Minibinder design against a Bacteroidota polymerase nucleotidyl transferase domain-containing protein

Target sequence: MLDREQILNYLSANKAYFTSKYYVDKIGITGSFSRGDYTKNSDIDIVVFFNKEAKNNRIFRLYINLQEELEKHFHRNIDIIVNGKVLPAFQDKVLKETQYV

Starting binder: SSEEEFMEDAREFLEMLIEQRKEIIEDKKELVKEYKEGKDKERVEDKLFELLSKIRKLIPGVIFLVNVVPENQ

This is the structural model for those sequences.
Amino acid sequence: MLDREQILNYLSANKAYFTSKYYVDKIGITGSFSRGDYTKNSDIDIVVFFNKEAKNNRIFRLYINLQEELEKHFHRNIDIIVNGKVLPAFQDKVLKETQYV
Amino acid sequence: SSEEEFMEDAREFLEMLIEQRKEIIEDKKELVKEYKEGKDKERVEDKLFELLSKIRKLIPGVIFLVNVVPENQ
């Protein structure tokens, strides 16, 4: 079963690639995979901070393409949370749980 | 211009979110129909999980759009 360390290792090993291709400043995981309470059906919650050049390079297309690439790699639904922004009720939890590579 | 490209990118993304919302509504209608007809319980549950997954994916996209496209004041 896919686990937390497999995800973190992949993101870490490919950090330069995400920076170059997707204009990524920071990338990490949050949610069930960061907490350790994931199941075989859990979505992978990815936190991404795009750098300031991303807006000049079709940032919404980058978002879609990054999501699709990660879904193809992990064979799981990927939720990308940009700048760690979620509904206010969950904001503190997301900030505490996020682990960056 | 870079601003024109950004707004076109945002518009295309919004259109995609709208289409995803339409798919969710249609999937919901079919799920409700199958539930009321007493269809195979396992099939109905599988469709429910697929629908929830689409909804979960839609929410972060909406938050992203709202936070990146400035309110025009």
């Amino acid at each position: 079963m896919l686990d937390r360390e497999q995800i973190l290792n992949y993101l870490s090993a490919n950090k330069a690639y995400f920076t170059s291709k997707y204009y990524v400043d920071k990338i990490g995981i949050t949610g069930s995979f960061s907490r350790g309470d994931y199941t075989k059906n859990s979505d992978i919650d990815i936190v991404v901070f795009f750098n300031k050049e991303a807006k000049n390079n079709r940032i919404f297309r980058l978002y879609i393409n990054l999501q699709e690439e990660l879904e193809k790699h992990f064979h799981r639904n990927i939720d990308i949370i940009v700048n760690g922004k979620v509904l206010p009720a969950f904001q503190d939890k997301v900030l505490k749980e996020t682990q960056y590579v | 211009s870079s601003e024109e490209e950004f707004m076109e990118d945002a518009r295309e993304f919004l259109e995609m979110l709208i289409e995803q919302r339409k798919e969710i509504i249609e999937d919901k209608k079919e799920l409700v129909k199958e539930y009321k007809e007493g269809k195979d319980k396992e099939r109905v549950e599988d469709k429910l999980f697929e629908l929830l997954s689409k909804i979960r994916k839609l929410i972060p996209g909406v938050i992203f759009l709202v936070n990146v496209v400035p309110e025009n004041q």

All structures here were modeled, and every effect on binding is a prediction drawn from them rather than a measurement.

The first variant was I63V, in the binder's second helix, where the isoleucine rested against K85, V86 and L87 in a target loop. It underperformed the parent, here the starting design, by a wide margin in silico. No reliable binding pose emerged. Valine is one carbon shorter than isoleucine, so this parent may have depended on the longer side chain's reach to the loop.

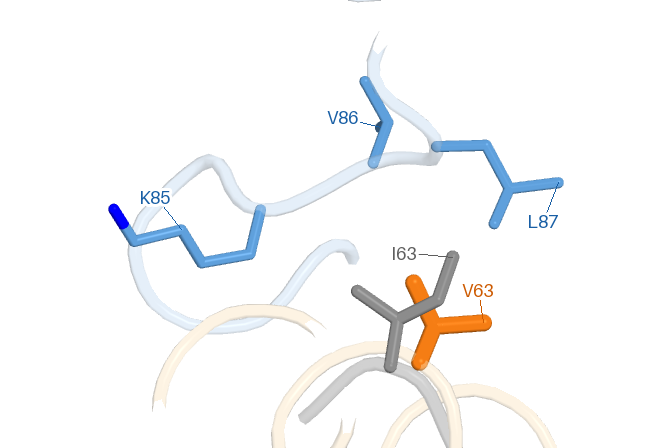
I63V beside target K85, V86 and L87, with the old side chain in gray, the new one in orange and target residues in blue. These views use one predicted model apiece and draw its polar contacts as dashes; the text counts only contacts that most of the models share.

I63T replaced the same isoleucine, and its contact with the target's K85–L87 stretch, with a polar side chain of valine's shape. This variant also underperformed heavily in silico and could not be placed with confidence. Since valine had failed too, the lost bulk seemed a likelier cause in this parent than the added hydroxyl.

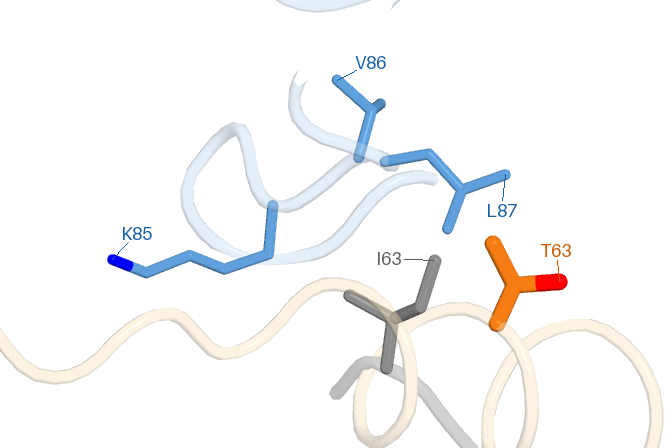
I63T with target K85, V86 and L87.

F6Y added a hydroxyl to a ring in the binder's first helix that lay against target K55, I59 and F60. In silico, the variant fell far short of the parent. Its position on the target became uncertain, perhaps because the hydroxyl lacked room or a hydrogen-bonding partner on this largely nonpolar surface.

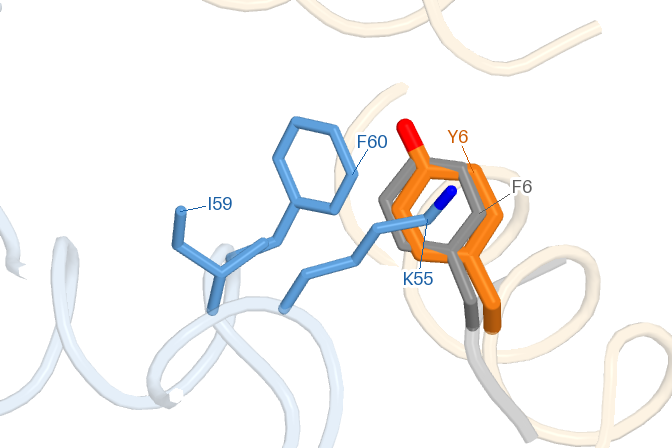
F6Y with target K55, I59 and F60.

F64R put a charged side chain in the second helix, where phenylalanine had nestled among target I59, F60, Y63 and V82. The result was severe underperformance in silico, with no dependable pose. Burying a charge among nonpolar groups is costly, and the loss of the ring that filled this site probably mattered in its own right.

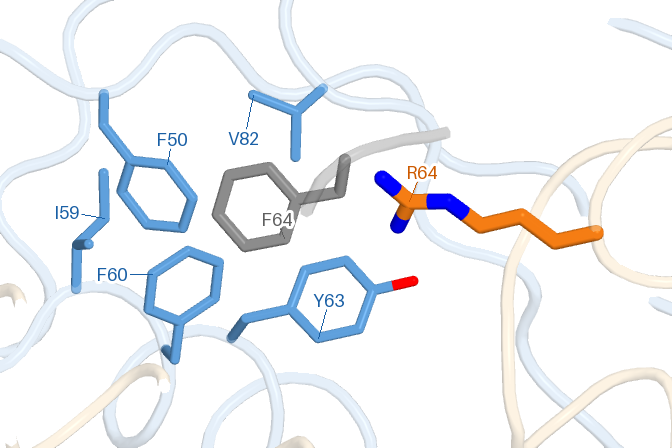
F64R laid onto the parent's pose, with target F50, I59, F60, Y63 and V82.

V68N changed a valine near the end of the second helix that touched target F60. The variant underperformed the parent in silico. The asparagine still met F60, so the contact survived, but a polar amide was presumably a poorer partner for the aromatic ring than valine's methyl groups.

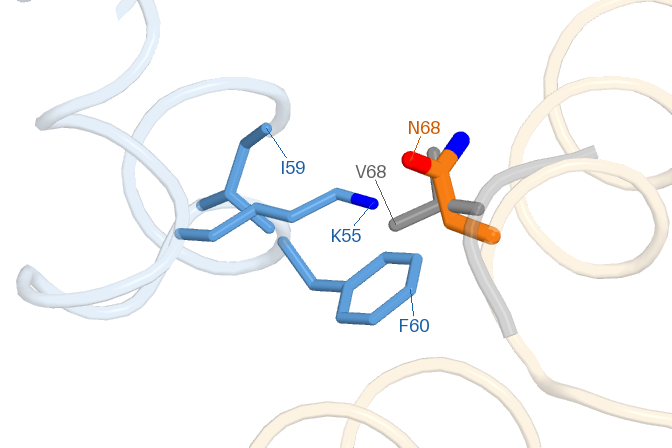
V68N with target K55, I59 and F60.

E12L removed a first-helix glutamate that formed salt bridges with target R58 and R61. Variant and parent performed about equally in silico, and E12 stayed. The leucine made no lasting contact with the target, which suggested that the salt bridges had added little. Exposed charge pairs often do, because water competes for them.

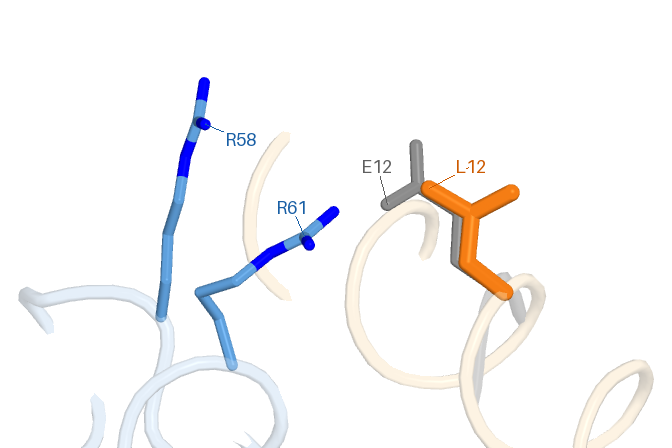
E12L with target R58 and R61.

N67Q lengthened a second-helix side chain that only grazed target K85. It made no real difference in silico and was not kept. The glutamine hydrogen-bonded to target N83 and the backbone of V82, and settled against K85. These bonds may simply have replaced ones to water, leaving no net gain.

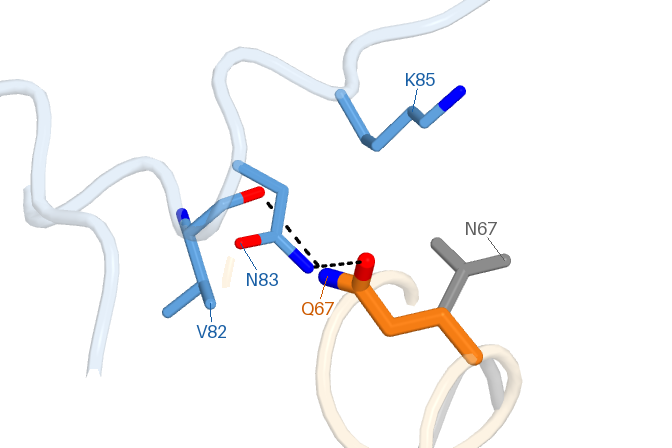
N67Q with target V82, N83 and K85.

G61M added a side chain to the second helix at a glycine whose backbone hydrogen-bonded to target Y63. This variant far outperformed the parent in silico and became the new parent. The methionine lay against Y63, and binder P60 now touched target I81, while the hydrogen bond from binder S53 to target N77 disappeared. The flexible, nonpolar side chain probably covered aromatic surface that glycine had left bare. Methionine also favors a helix much more than glycine does, which may have steadied this segment.

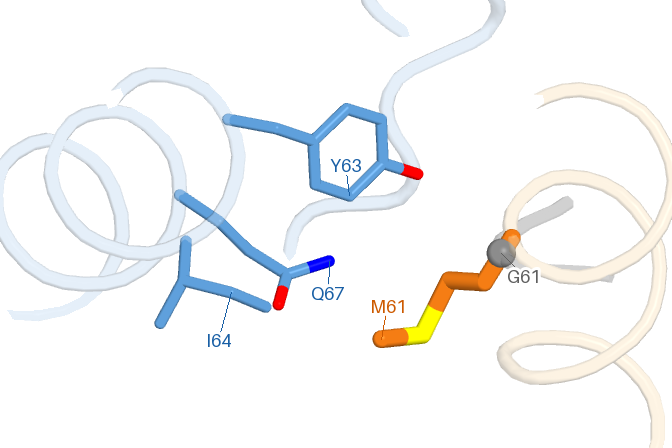
G61M with target Y63, I64 and Q67.

L48Y, made on the G61M parent, enlarged a second-helix leucine that had no persistent contact with the target. It underperformed badly in silico, and no trustworthy pose was found. Interface contacts did not explain this. One possibility was that the bulkier ring disturbed the packing of the binder's own helices.

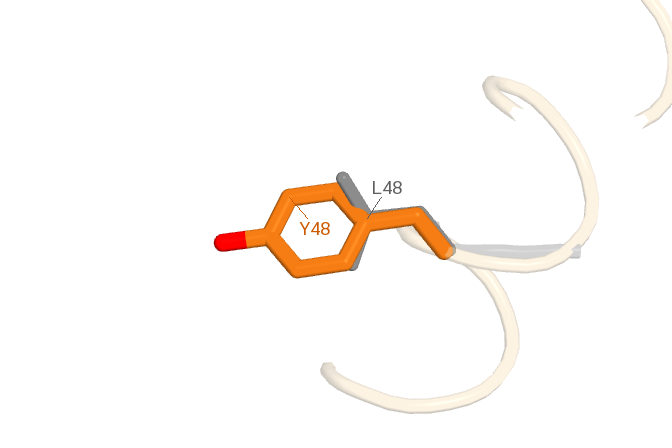
L48Y laid onto the parent's pose, with no target residue near enough to draw.

P60I replaced the second-helix proline that touched target I81. The variant outperformed the parent in silico and was carried forward, so the parent now held P60I/G61M. The isoleucine contacted both D79 and I81 on a target strand. Nearby, binder R56 gained salt bridges to target D45 and D79, and binder K57 gained a hydrogen bond to target N77. Proline lacks a backbone NH and tends to bend a helix, so replacing it may have seated this whole stretch better, besides adding nonpolar contact.

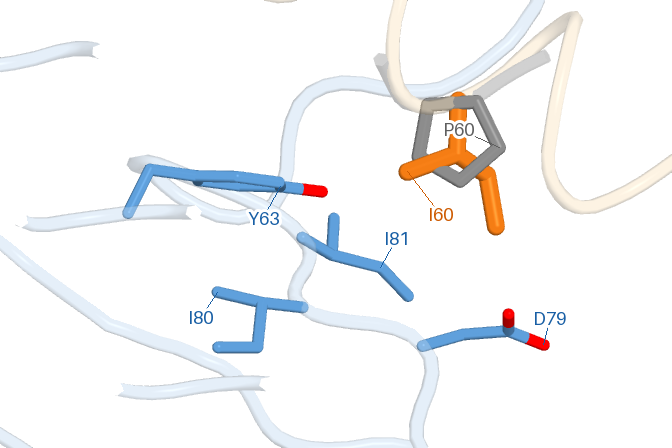
P60I with target Y63, D79, I80 and I81.

F64S cut back the binder ring that sat among target I59, F60, Y63 and V82 to a small polar side chain. In silico it underperformed the new parent by a large margin, and the complex could not be modeled confidently. Serine and arginine differ greatly in size and charge, so their shared failure pointed to the missing nonpolar ring.

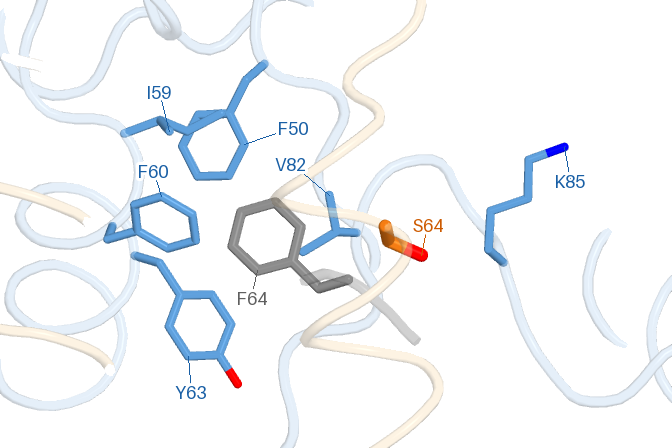
F64S with target F50, I59, F60, Y63, V82 and K85.

R56K exchanged one positive residue for another where the binder's second helix paired with target D45 and D79. The variant was level with the parent in silico and was not adopted. Lysine kept the pairing with both aspartates. Elsewhere, binder D9 gained a salt bridge to target R58, binder K57 traded packing against target D79 for a salt bridge, and binder V68 lost touch with target K55. The charge at position 56 appeared to matter more than which group supplied it.

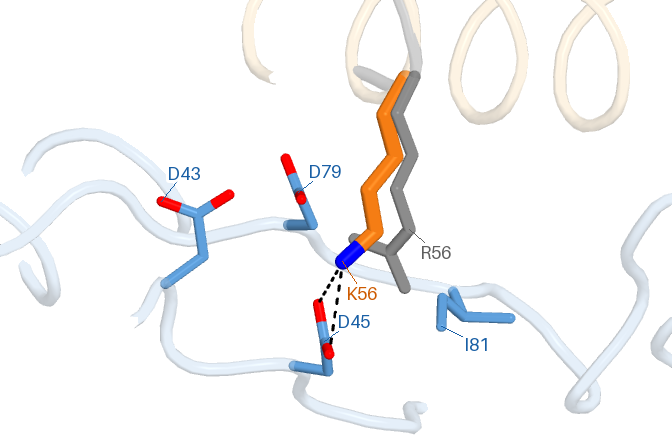
R56K with target D43, D45, D79 and I81.

M16H altered a first-helix methionine that leaned on target I64. It neither outperformed nor underperformed in silico, and M16 was retained. Histidine kept the contact with I64, although binder V68 again drew away from target K55. The site was probably open enough to accept a more polar side chain of similar size.

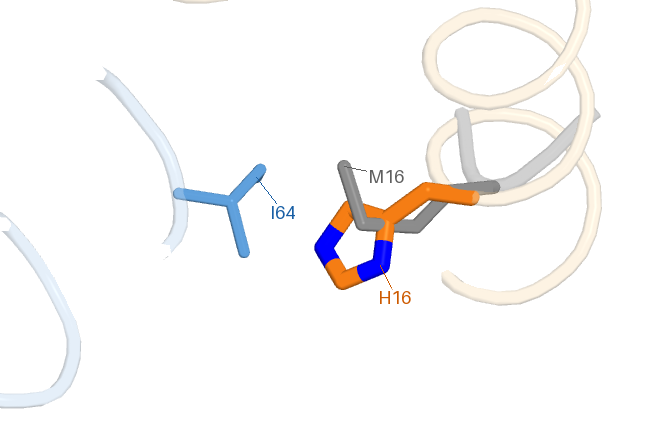
M16H with target I64.

L48Y was then tried on the P60I/G61M parent, again replacing a leucine with no regular target partner. It greatly underperformed in silico and once more gave no credible pose. The repeat was consistent with a problem inside the binder's fold that better interface contacts could not offset, though this remained an inference.

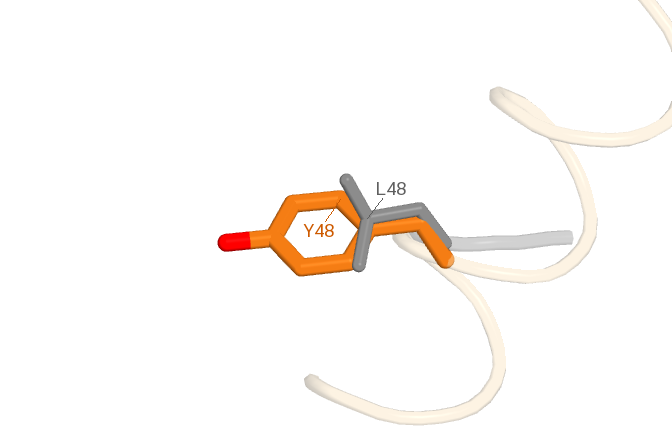
L48Y overlaid on the parent's pose, with no target residue within drawing range.

S2E placed a negative charge near the binder's N-terminus, where serine by now only brushed target N56. Performance in silico was essentially unchanged, so the parent stood. The glutamate's contact with N56 was just as faint, and binder V68 lost its contact with target K55. Position 2 seemed too peripheral to have much influence.

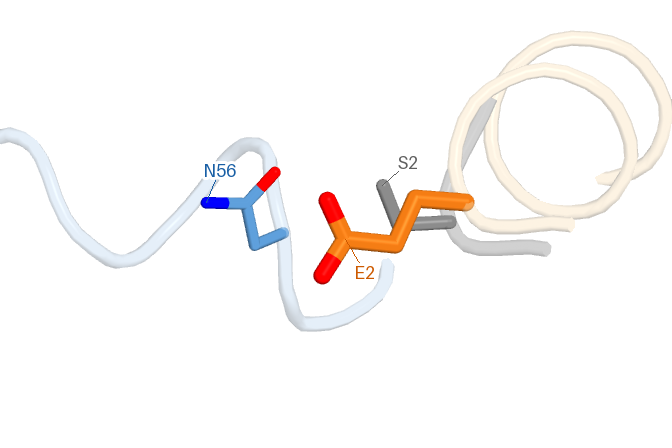
S2E with target N56.

I63V was next made on the P60I/G61M parent, whose isoleucine still lay against target K85, V86 and L87. This time the variant matched the parent in silico, though it did not replace it. Valine held on to K85 alone. A substitution that had left the starting design without a clear pose was now tolerated, probably because I60 and M61 anchored the helix well enough to spare some contact with the loop.

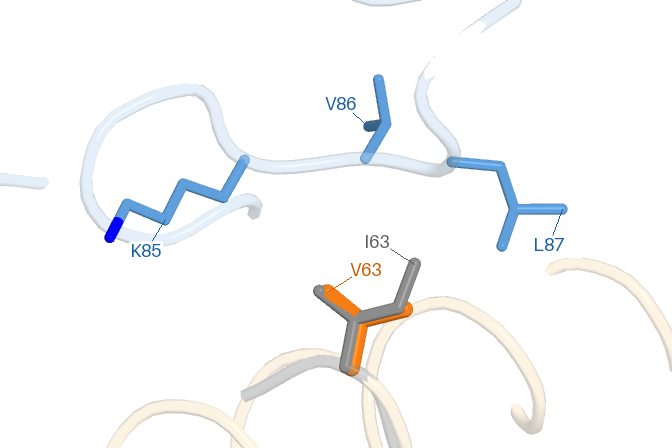
I63V on the P60I/G61M parent, with target K85, V86 and L87.

V62T introduced a hydroxyl at a second-helix valine that did not consistently reach the target. The two designs came out about even in silico, and V62 remained. Threonine also stayed clear of the target, while binder K57 switched from packing against target D79 to a salt bridge with it. Threonine's close resemblance to valine in shape likely preserved the local structure.

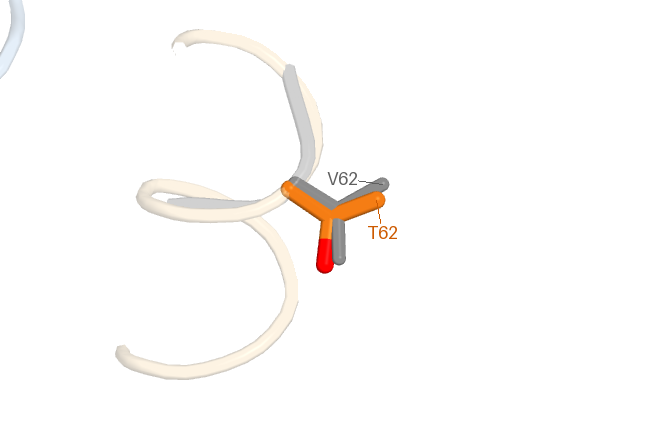
V62T, with no target residue close enough to draw.

I63T on the P60I/G61M parent again replaced the isoleucine facing target K85, V86 and L87. It performed on a par with the parent in silico and was not taken forward. Threonine touched K85 and V86 but not L87. As with valine, the cost of a smaller residue here seemed to depend on how well the rest of the helix was held.

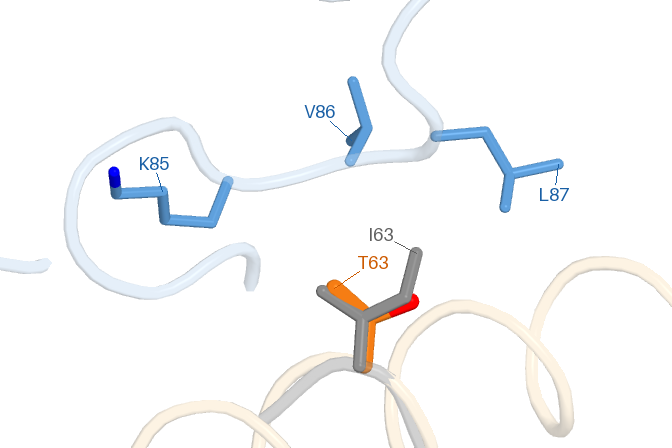
I63T on the P60I/G61M parent, with target K85, V86 and L87.

The best design overall was P60I/G61M. It far outperformed the starting design in silico, and its interface was predicted with confidence.

Final binder: SSEEEFMEDAREFLEMLIEQRKEIIEDKKELVKEYKEGKDKERVEDKLFELLSKIRKLIIMVIFLVNVVPENQ

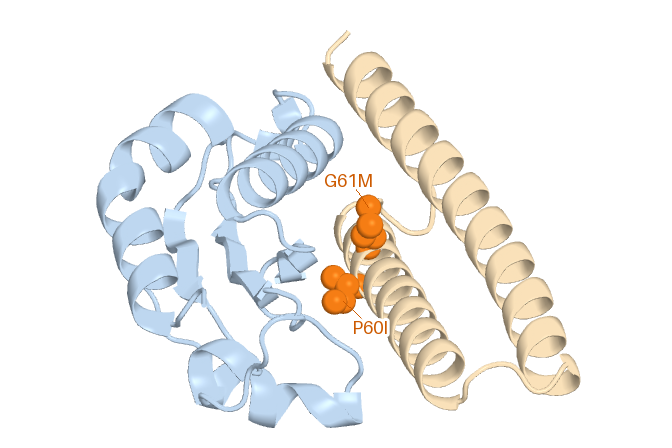
The whole final complex, with the target in pale blue, the binder in pale orange and the side chains changed from the start as orange spheres.

For this target, the predictions favored nonpolar coverage of the surface around its I59, F60, Y63 and V82. Binder F6, A10, F13, F64, L65, V68 and V69 all met target F60, and binder D9 hydrogen-bonded to the target backbone from I59 to R61. Of these positions only 6, 64 and 68 were varied, and the models preferred phenylalanine at 6 and 64 and valine at 68. The predicted gains came from replacing glycine and proline in the second helix with larger nonpolar residues: methionine at 61 against target Y63, and isoleucine at 60 against target D79 and I81.

Around that core, either arginine or lysine at binder position 56 suited target D45 and D79. Isoleucine at 63 was the safest choice against the target's K85–L87 loop, with smaller residues tolerated only in the P60I/G61M background. Binder positions 2, 12, 16, 62 and 67 accepted the substitutions tried, and extra hydrogen bonds from 67 brought no predicted benefit. The predictions argued against polar or charged groups at 6, 64 and 68, against glycine at 61 or proline at 60, and against tyrosine at 48, even though that position lay away from the target.